The target is an S4 domain protein from Anaerococcus, or possibly one domain of it: MRLDNLVSEFVNLSRSKAQTLIKRRLIKVNYQIIDNPSKIVEENSLISIRREGRFIFDKVIGKSKKDNYHIEYRKYK

The starting binder is a nanobody (VHH) of 113 residues: QVQLQESGGGLVQAGGSLRLSCAASGNPEENHVGGWYRQAPGKEREFVAAIILGGHTHYADSVKGRFTISRDNAKNTVYLQMNSLKPEDTAVYYCASGPGDYWGQGTQVTVSS

The site is a patch of strands and loops around target Tyr31. Binder Tyr37, Phe47, Ala50, Ala96 and Pro99 pack against this tyrosine, and the backbone of binder Gly34 hydrogen-bonds to it. The nanobody's CDR2 loop meets target Asn30, Asn44, Ser45, Leu46 and Tyr76, while Asp101 in CDR3 forms salt bridges with target Lys28 and Arg50.

Residues are numbered sequentially along each chain, without an antibody numbering scheme. All structures, and the effect of every mutation, come from computational prediction rather than measurement.

## Round 1: His56Leu

His56Leu, in CDR2, underperforms the starting design in silico. The histidine lies against target Asn44 and hydrogen-bonds to it. Leucine cannot make that bond, though the variant has no reliable pose to confirm this as the cause.

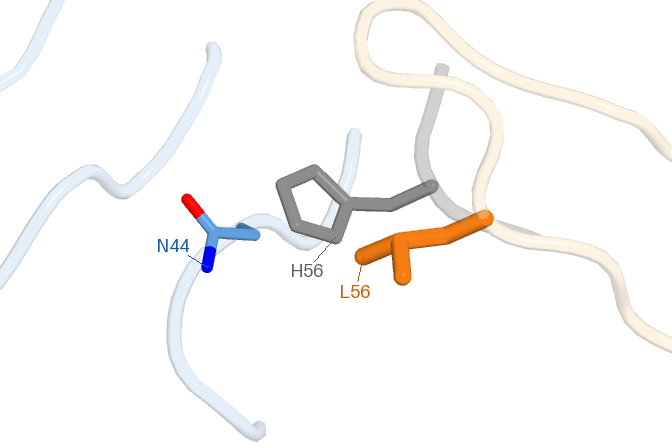
His56Leu beside target Asn44, with the old side chain in gray, the new one in orange and the target in blue. The close-ups each come from a single predicted structure, whose polar contacts are dashed; some don't hold up in repeat predictions, and the text doesn't count them.

## Round 2: His58Leu and Pro99Asp

With His58Leu in CDR2 and Pro99Asp in CDR3, predicted affinity is lower. His58 hydrogen-bonds to target Asn30 and the Asn44 backbone, while Pro99 rests against target Tyr31, Leu46, Ser48 and Arg54. Losing those bonds or putting a charge beside Leu46 could each be costly, but the new arrangement is uncertain.

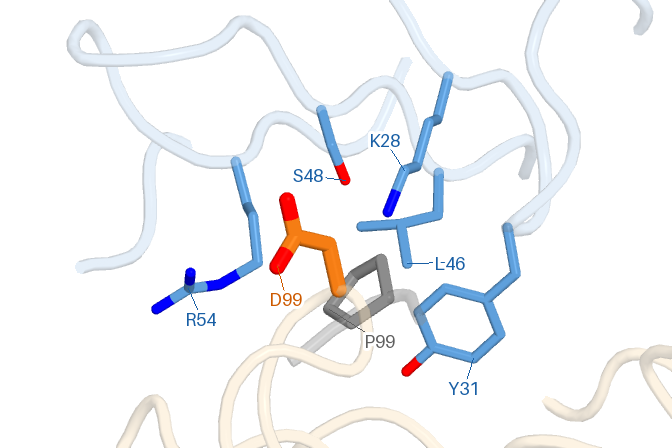
Pro99Asp with target Lys28, Tyr31, Leu46, Ser48 and Arg54.

## Round 3: His58Leu and Ala96Lys

Pairing His58Leu with Ala96Lys in CDR3 is predicted to impair binding. Besides removing the histidine's hydrogen bonds, this puts a long, charged side chain where a methyl group meets target Tyr31. The variant cannot be placed with confidence, and neither mutation can be blamed alone.

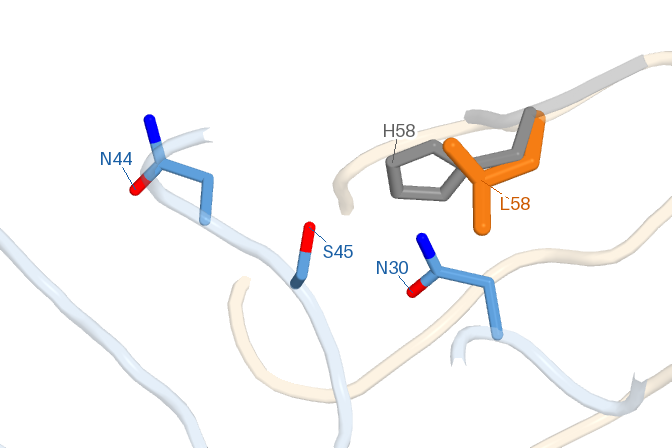
His58Leu laid onto the earlier pose, near target Asn30, Asn44 and Ser45.

## Round 4: Val33Arg and Ser97Gly

After Val33Arg in CDR1 and Ser97Gly in CDR3, the modelled interaction gets weaker. Both original residues only graze target Tyr31, and the new contacts are unresolved. Arginine might be repelled by nearby target Arg54, or glycine might loosen the loop.

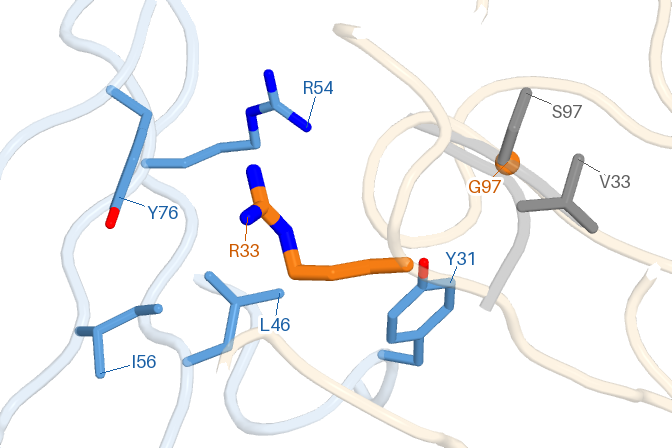
Val33Arg and Ser97Gly laid onto the earlier pose, with target Tyr31, Leu46, Arg54, Ile56 and Tyr76.

## Round 5: Ile52Leu

The CDR2 variant Ile52Leu is expected to be a weaker binder. Isoleucine sits against target Ser45 and Leu46, whereas the leucine variant yields no dependable pose. The two residues are equal in size but branch at different carbons, which suggests that shape matters here.

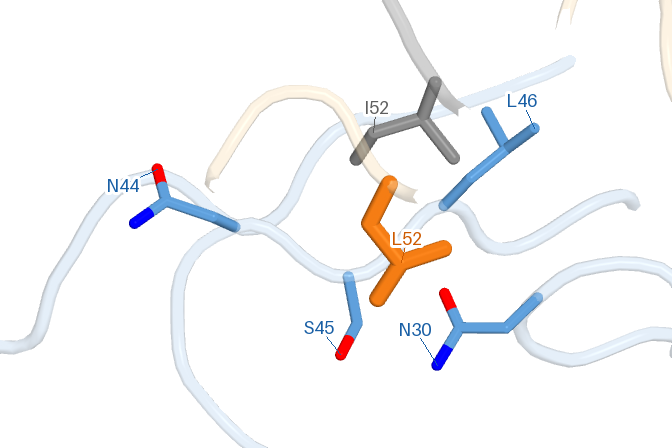
Ile52Leu with target Asn30, Asn44, Ser45 and Leu46.

## Round 6: His58Asn

His58Asn on its own lowers predicted affinity. Asparagine can still form hydrogen bonds, but it is shorter and lacks the ring that lies against target Asn30. Its placement is uncertain, yet polarity alone seems insufficient to replace histidine.

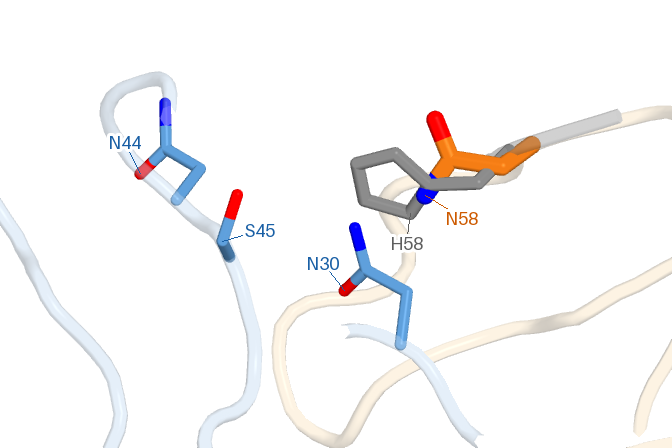
His58Asn near target Asn30, Asn44 and Ser45.

## Round 7: Leu53Ile

Leu53Ile, in CDR2, leaves predicted affinity about the same. Either side chain makes a hydrophobic contact with target Tyr76, so the change in branching appears to matter little in this setting. The starting design remains the current lead.

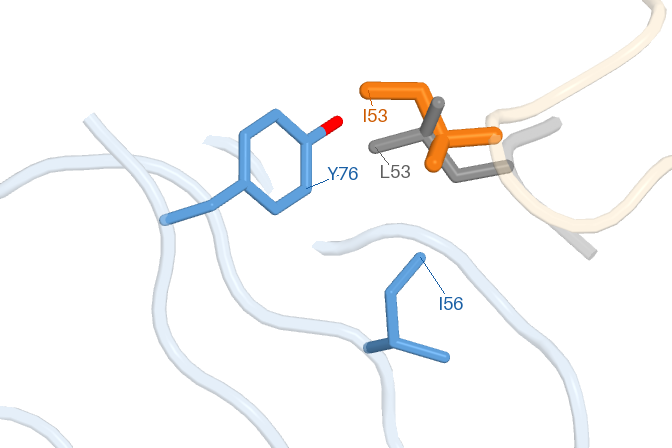
Leu53Ile with target Ile56 and Tyr76.

## Round 8: Gly35Trp

Gly35Trp, in CDR1, underperforms in silico. Glycine only brushes target Tyr31, but a light contact need not mean spare room. The bulky indole may crowd the tyrosine or its binder neighbours, although there is no trustworthy structure to show it.

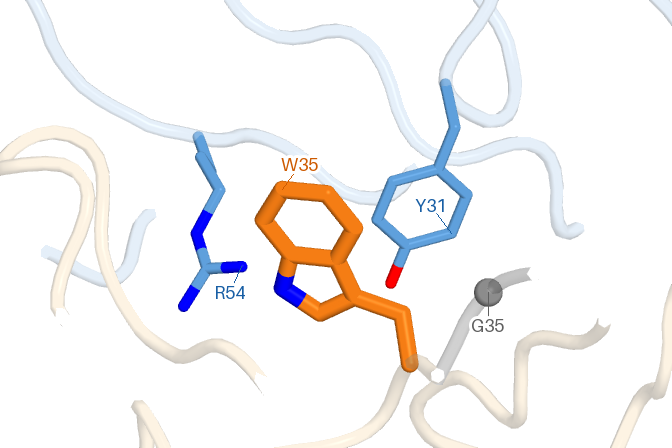
Gly35Trp with target Tyr31 and Arg54.

## Round 9: Val33Asp and Pro99Ala

Together, Val33Asp and Pro99Ala are predicted to improve binding, and this variant becomes the current lead. Where valine hardly reaches target Tyr31, aspartate hydrogen-bonds to it and packs against both Tyr31 and Leu46. A carboxylate is a natural partner for a tyrosine hydroxyl.

Ala99 keeps proline's contacts with target Leu46 and Arg54 but gives up the packing against Tyr31 and Ser48. Its backbone hydrogen bond moves from target Lys28 to Tyr31, and binder Gly100 takes over the bond to Lys28. Binder His56 loses its hydrogen bond to target Asn44. Either mutation, or both, could account for the gain.

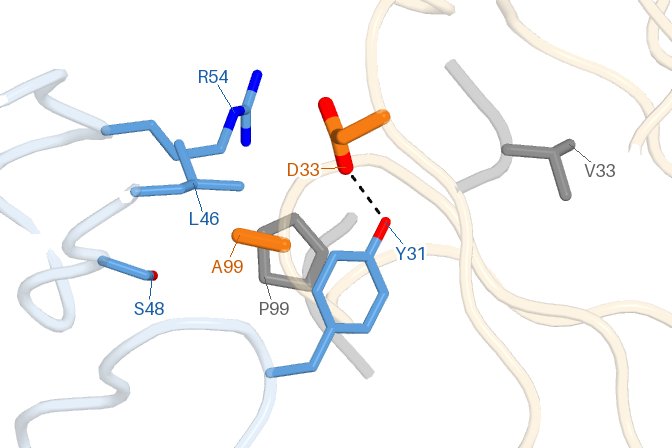
Val33Asp and Pro99Ala with target Tyr31, Leu46, Ser48 and Arg54.

## Round 10: Ser97Phe

Ser97Phe performs about as well as the current lead in silico and is not kept. Like serine, phenylalanine makes only glancing contact with target Tyr31, so the added ring apparently finds nothing useful to cover.

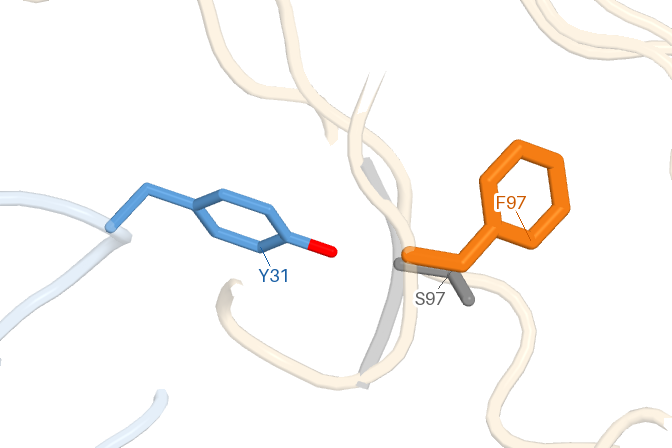
Ser97Phe beside target Tyr31.

## Round 11: Gly35Asn

With Gly35Asn, predicted affinity is far lower. Glycine's contact with target Tyr31 is marginal, and the variant has no well-defined pose. Since both an aromatic and a smaller polar replacement fare poorly, this position probably needs glycine's small size or backbone freedom.

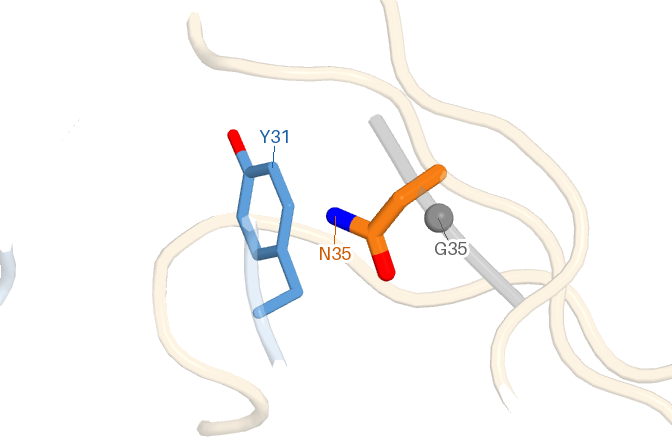
Gly35Asn beside target Tyr31.

## Round 12: His56Lys

His56Lys outperforms the current lead in silico and is carried forward. The histidine by now only rests against target Asn44. Lysine instead just reaches target Glu42 and Glu43, and binder Asp101 gains a hydrogen bond to target Ser48. Attraction to the glutamates is a plausible explanation, and one that the neutral leucine of round 1 could not offer.

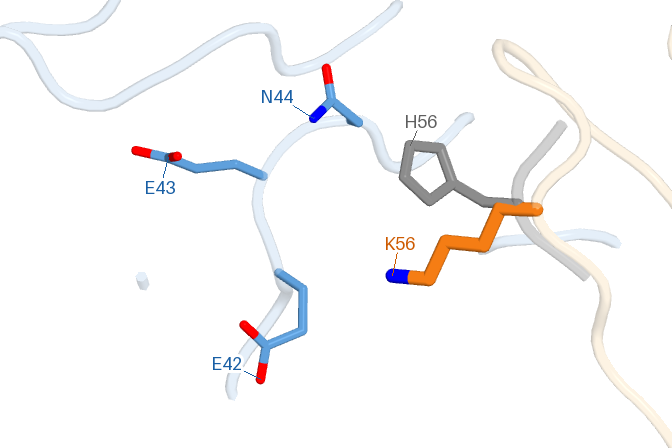
His56Lys with target Glu42, Glu43 and Asn44.

## Round 13: Leu53Ile

When Leu53Ile is made in the current lead, the modelled interaction gets stronger, and the mutation is kept. Both side chains now lie against target Ile56, rather than Tyr76 as in round 7. Elsewhere, binder Asn31 gains a hydrogen bond to the target Lys77 backbone, binder Asp33 meets target Tyr76, and binder Glu29 loses a salt bridge with target Arg54. The benefit may come from a small resettling of the interface, showing why a neutral mutation can matter in a new background.

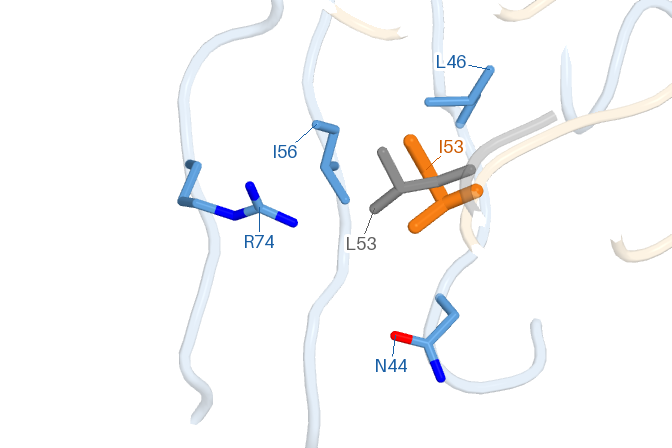
Leu53Ile with target Asn44, Leu46, Ile56 and Arg74.

## Round 14: Glu29Ser

Glu29Ser, in CDR1, gives higher predicted affinity and joins the current lead. Glutamate, now without its salt bridge, simply leans on target Tyr76. Serine keeps that contact and hydrogen-bonds to Tyr76 and the Lys77 backbone. A short polar residue seems to fit the target's C-terminal end more closely.

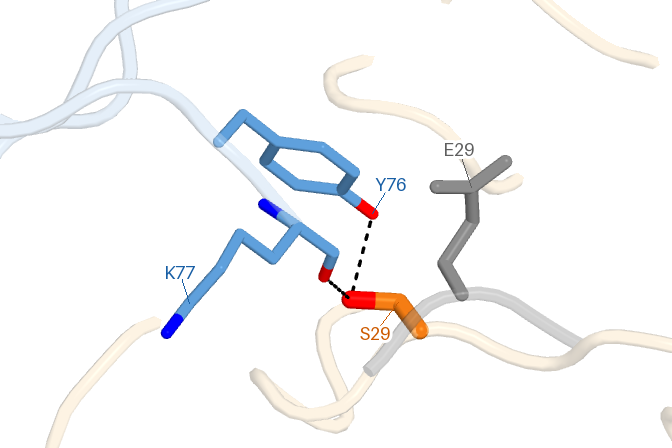
Glu29Ser with target Tyr76 and Lys77.

## Round 15: Ile52Tyr and Gly98Tyr

The variant carrying Ile52Tyr and Gly98Tyr is expected to be a much weaker binder. Ile52 nestles among target Asn30, Tyr31 and Leu46, and the backbone of Gly98 in CDR3 hydrogen-bonds to target Tyr76. Aromatic rings could overfill either space, but no credible pose emerges and their effects cannot be separated.

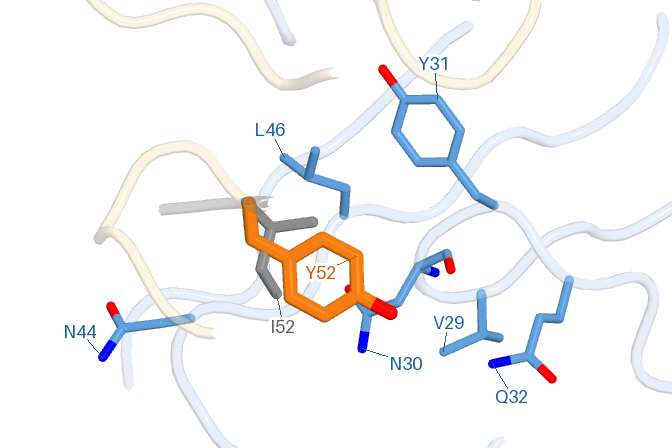
Ile52Tyr laid onto the earlier pose, among target residues including Asn30, Tyr31 and Leu46.

## Round 16: Gly98Asn

Gly98Asn is predicted to impair binding severely. Asparagine contacts target Arg54 in place of glycine's backbone bond to Tyr76, and binder Ser29 loses its hold on target Tyr76 and Lys77. New contacts, including a salt bridge from binder Asp33 to target Arg54, do not compensate. A side chain here may displace the target's C-terminal end, which would also fit round 15.

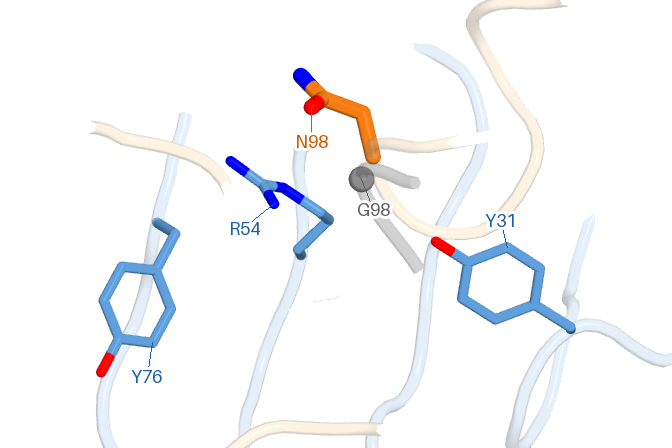
Gly98Asn with target Tyr31, Arg54 and Tyr76.

## Round 17: Asn31Ile

Asn31Ile, in the binder's CDR1, weakens the modelled interaction. Asparagine touches target Tyr76 and hydrogen-bonds to the Lys77 backbone. Isoleucine spreads over target Leu46, Ile56 and Tyr76, but that bond disappears, along with binder Ser29's contacts. The added hydrophobic packing seems worth less than the polar network it replaces.

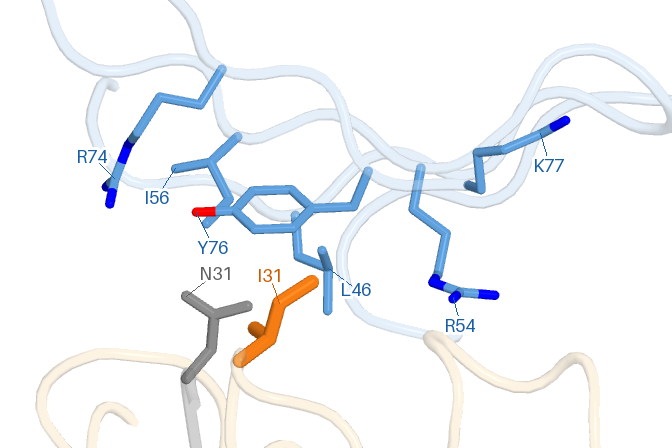
Asn31Ile with target residues including Leu46, Ile56, Tyr76 and Lys77.

## Round 18: Gly34Lys

With Gly34Lys in CDR1, predicted affinity is essentially unchanged, and the current lead stays. The hydrogen bond to target Tyr31 comes from the backbone, so lysine preserves it. Binder Asp33 adds a backbone bond to the same tyrosine without evident benefit.

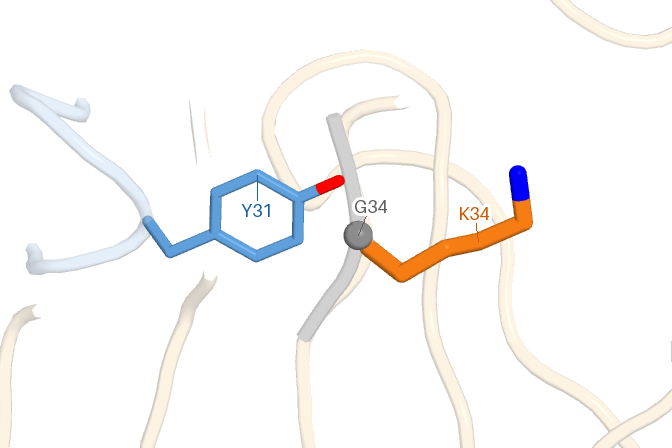
Gly34Lys beside target Tyr31.

## Round 19: Gly100Trp

Gly100Trp, in CDR3, underperforms the current lead in silico. Tryptophan covers target Leu26 to Lys28, Ile33 and Ser48 to Arg50, and hydrogen-bonds to the Ser48 backbone. New polar contacts also form elsewhere, but glycine's backbone bond to target Lys28 is lost, and binder Ser29 lets go of target Tyr76 and Lys77. Accommodating the ring may shift the binder away from that edge of the site.

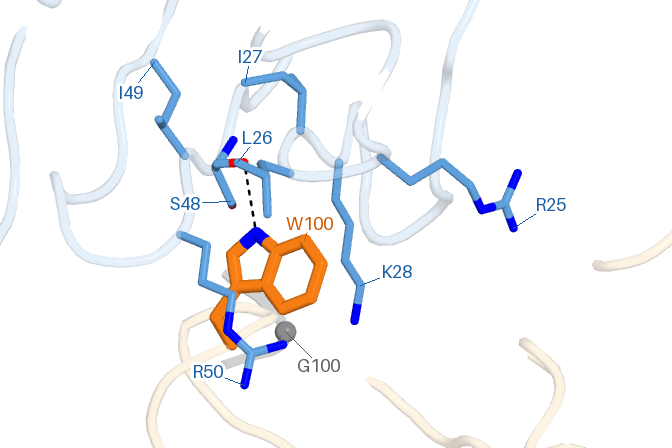
Gly100Trp, with the old binder laid onto the new pose, near target Arg25 to Lys28 and Ser48 to Arg50.

## The final design

The best design is the lead from round 14, which carries Glu29Ser, Val33Asp, Leu53Ile, His56Lys and Pro99Ala. Its predicted affinity is far higher than the starting design's, and its interface is modelled with confidence.

Its sequence is: QVQLQESGGGLVQAGGSLRLSCAASGNPSENHDGGWYRQAPGKEREFVAAIIIGGKTHYADSVKGRFTISRDNAKNTVYLQMNSLKPEDTAVYYCASGAGDYWGQGTQVTVSS

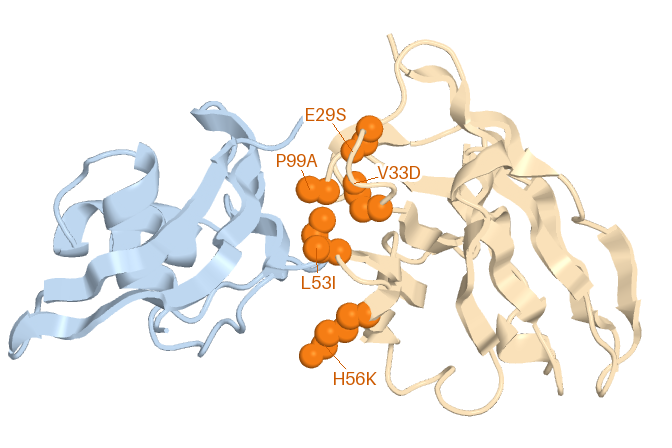
The final complex, with the target in pale blue, the binder in pale orange and the side chains that differ from the start as orange spheres.

## What the target wants

The predictions favor a close enclosure of target Tyr31, built from the binder's aromatic Tyr37 and Phe47, small Ala50 and Ala96, and branched Ile52. Binder Asp33 hydrogen-bonds to target Tyr31 and Tyr76, while binder Ala99 lies against target Leu46 and Arg54, although these two are supported only as a pair. Isoleucine at binder position 53 covers the hydrophobic target residues Leu46 and Ile56.

Around this core, they favor matched polar groups. The binder's short Ser29 and Asn31 hold target Tyr76 and the Lys77 backbone, and its His58 ring rests on target Asn30. Binder Lys56 ends up in a salt bridge with target Glu42, and binder Asp101 pairs with target Lys28 and Arg54.

They also favor keeping glycine at binder positions 35, 98 and 100, whereas position 34 tolerates lysine and 97 tolerates phenylalanine. The changes to avoid, by these predictions, are replacing binder Ile52 or His58 and adding packing at the expense of the hydrogen bonds to target Tyr76 and Lys77.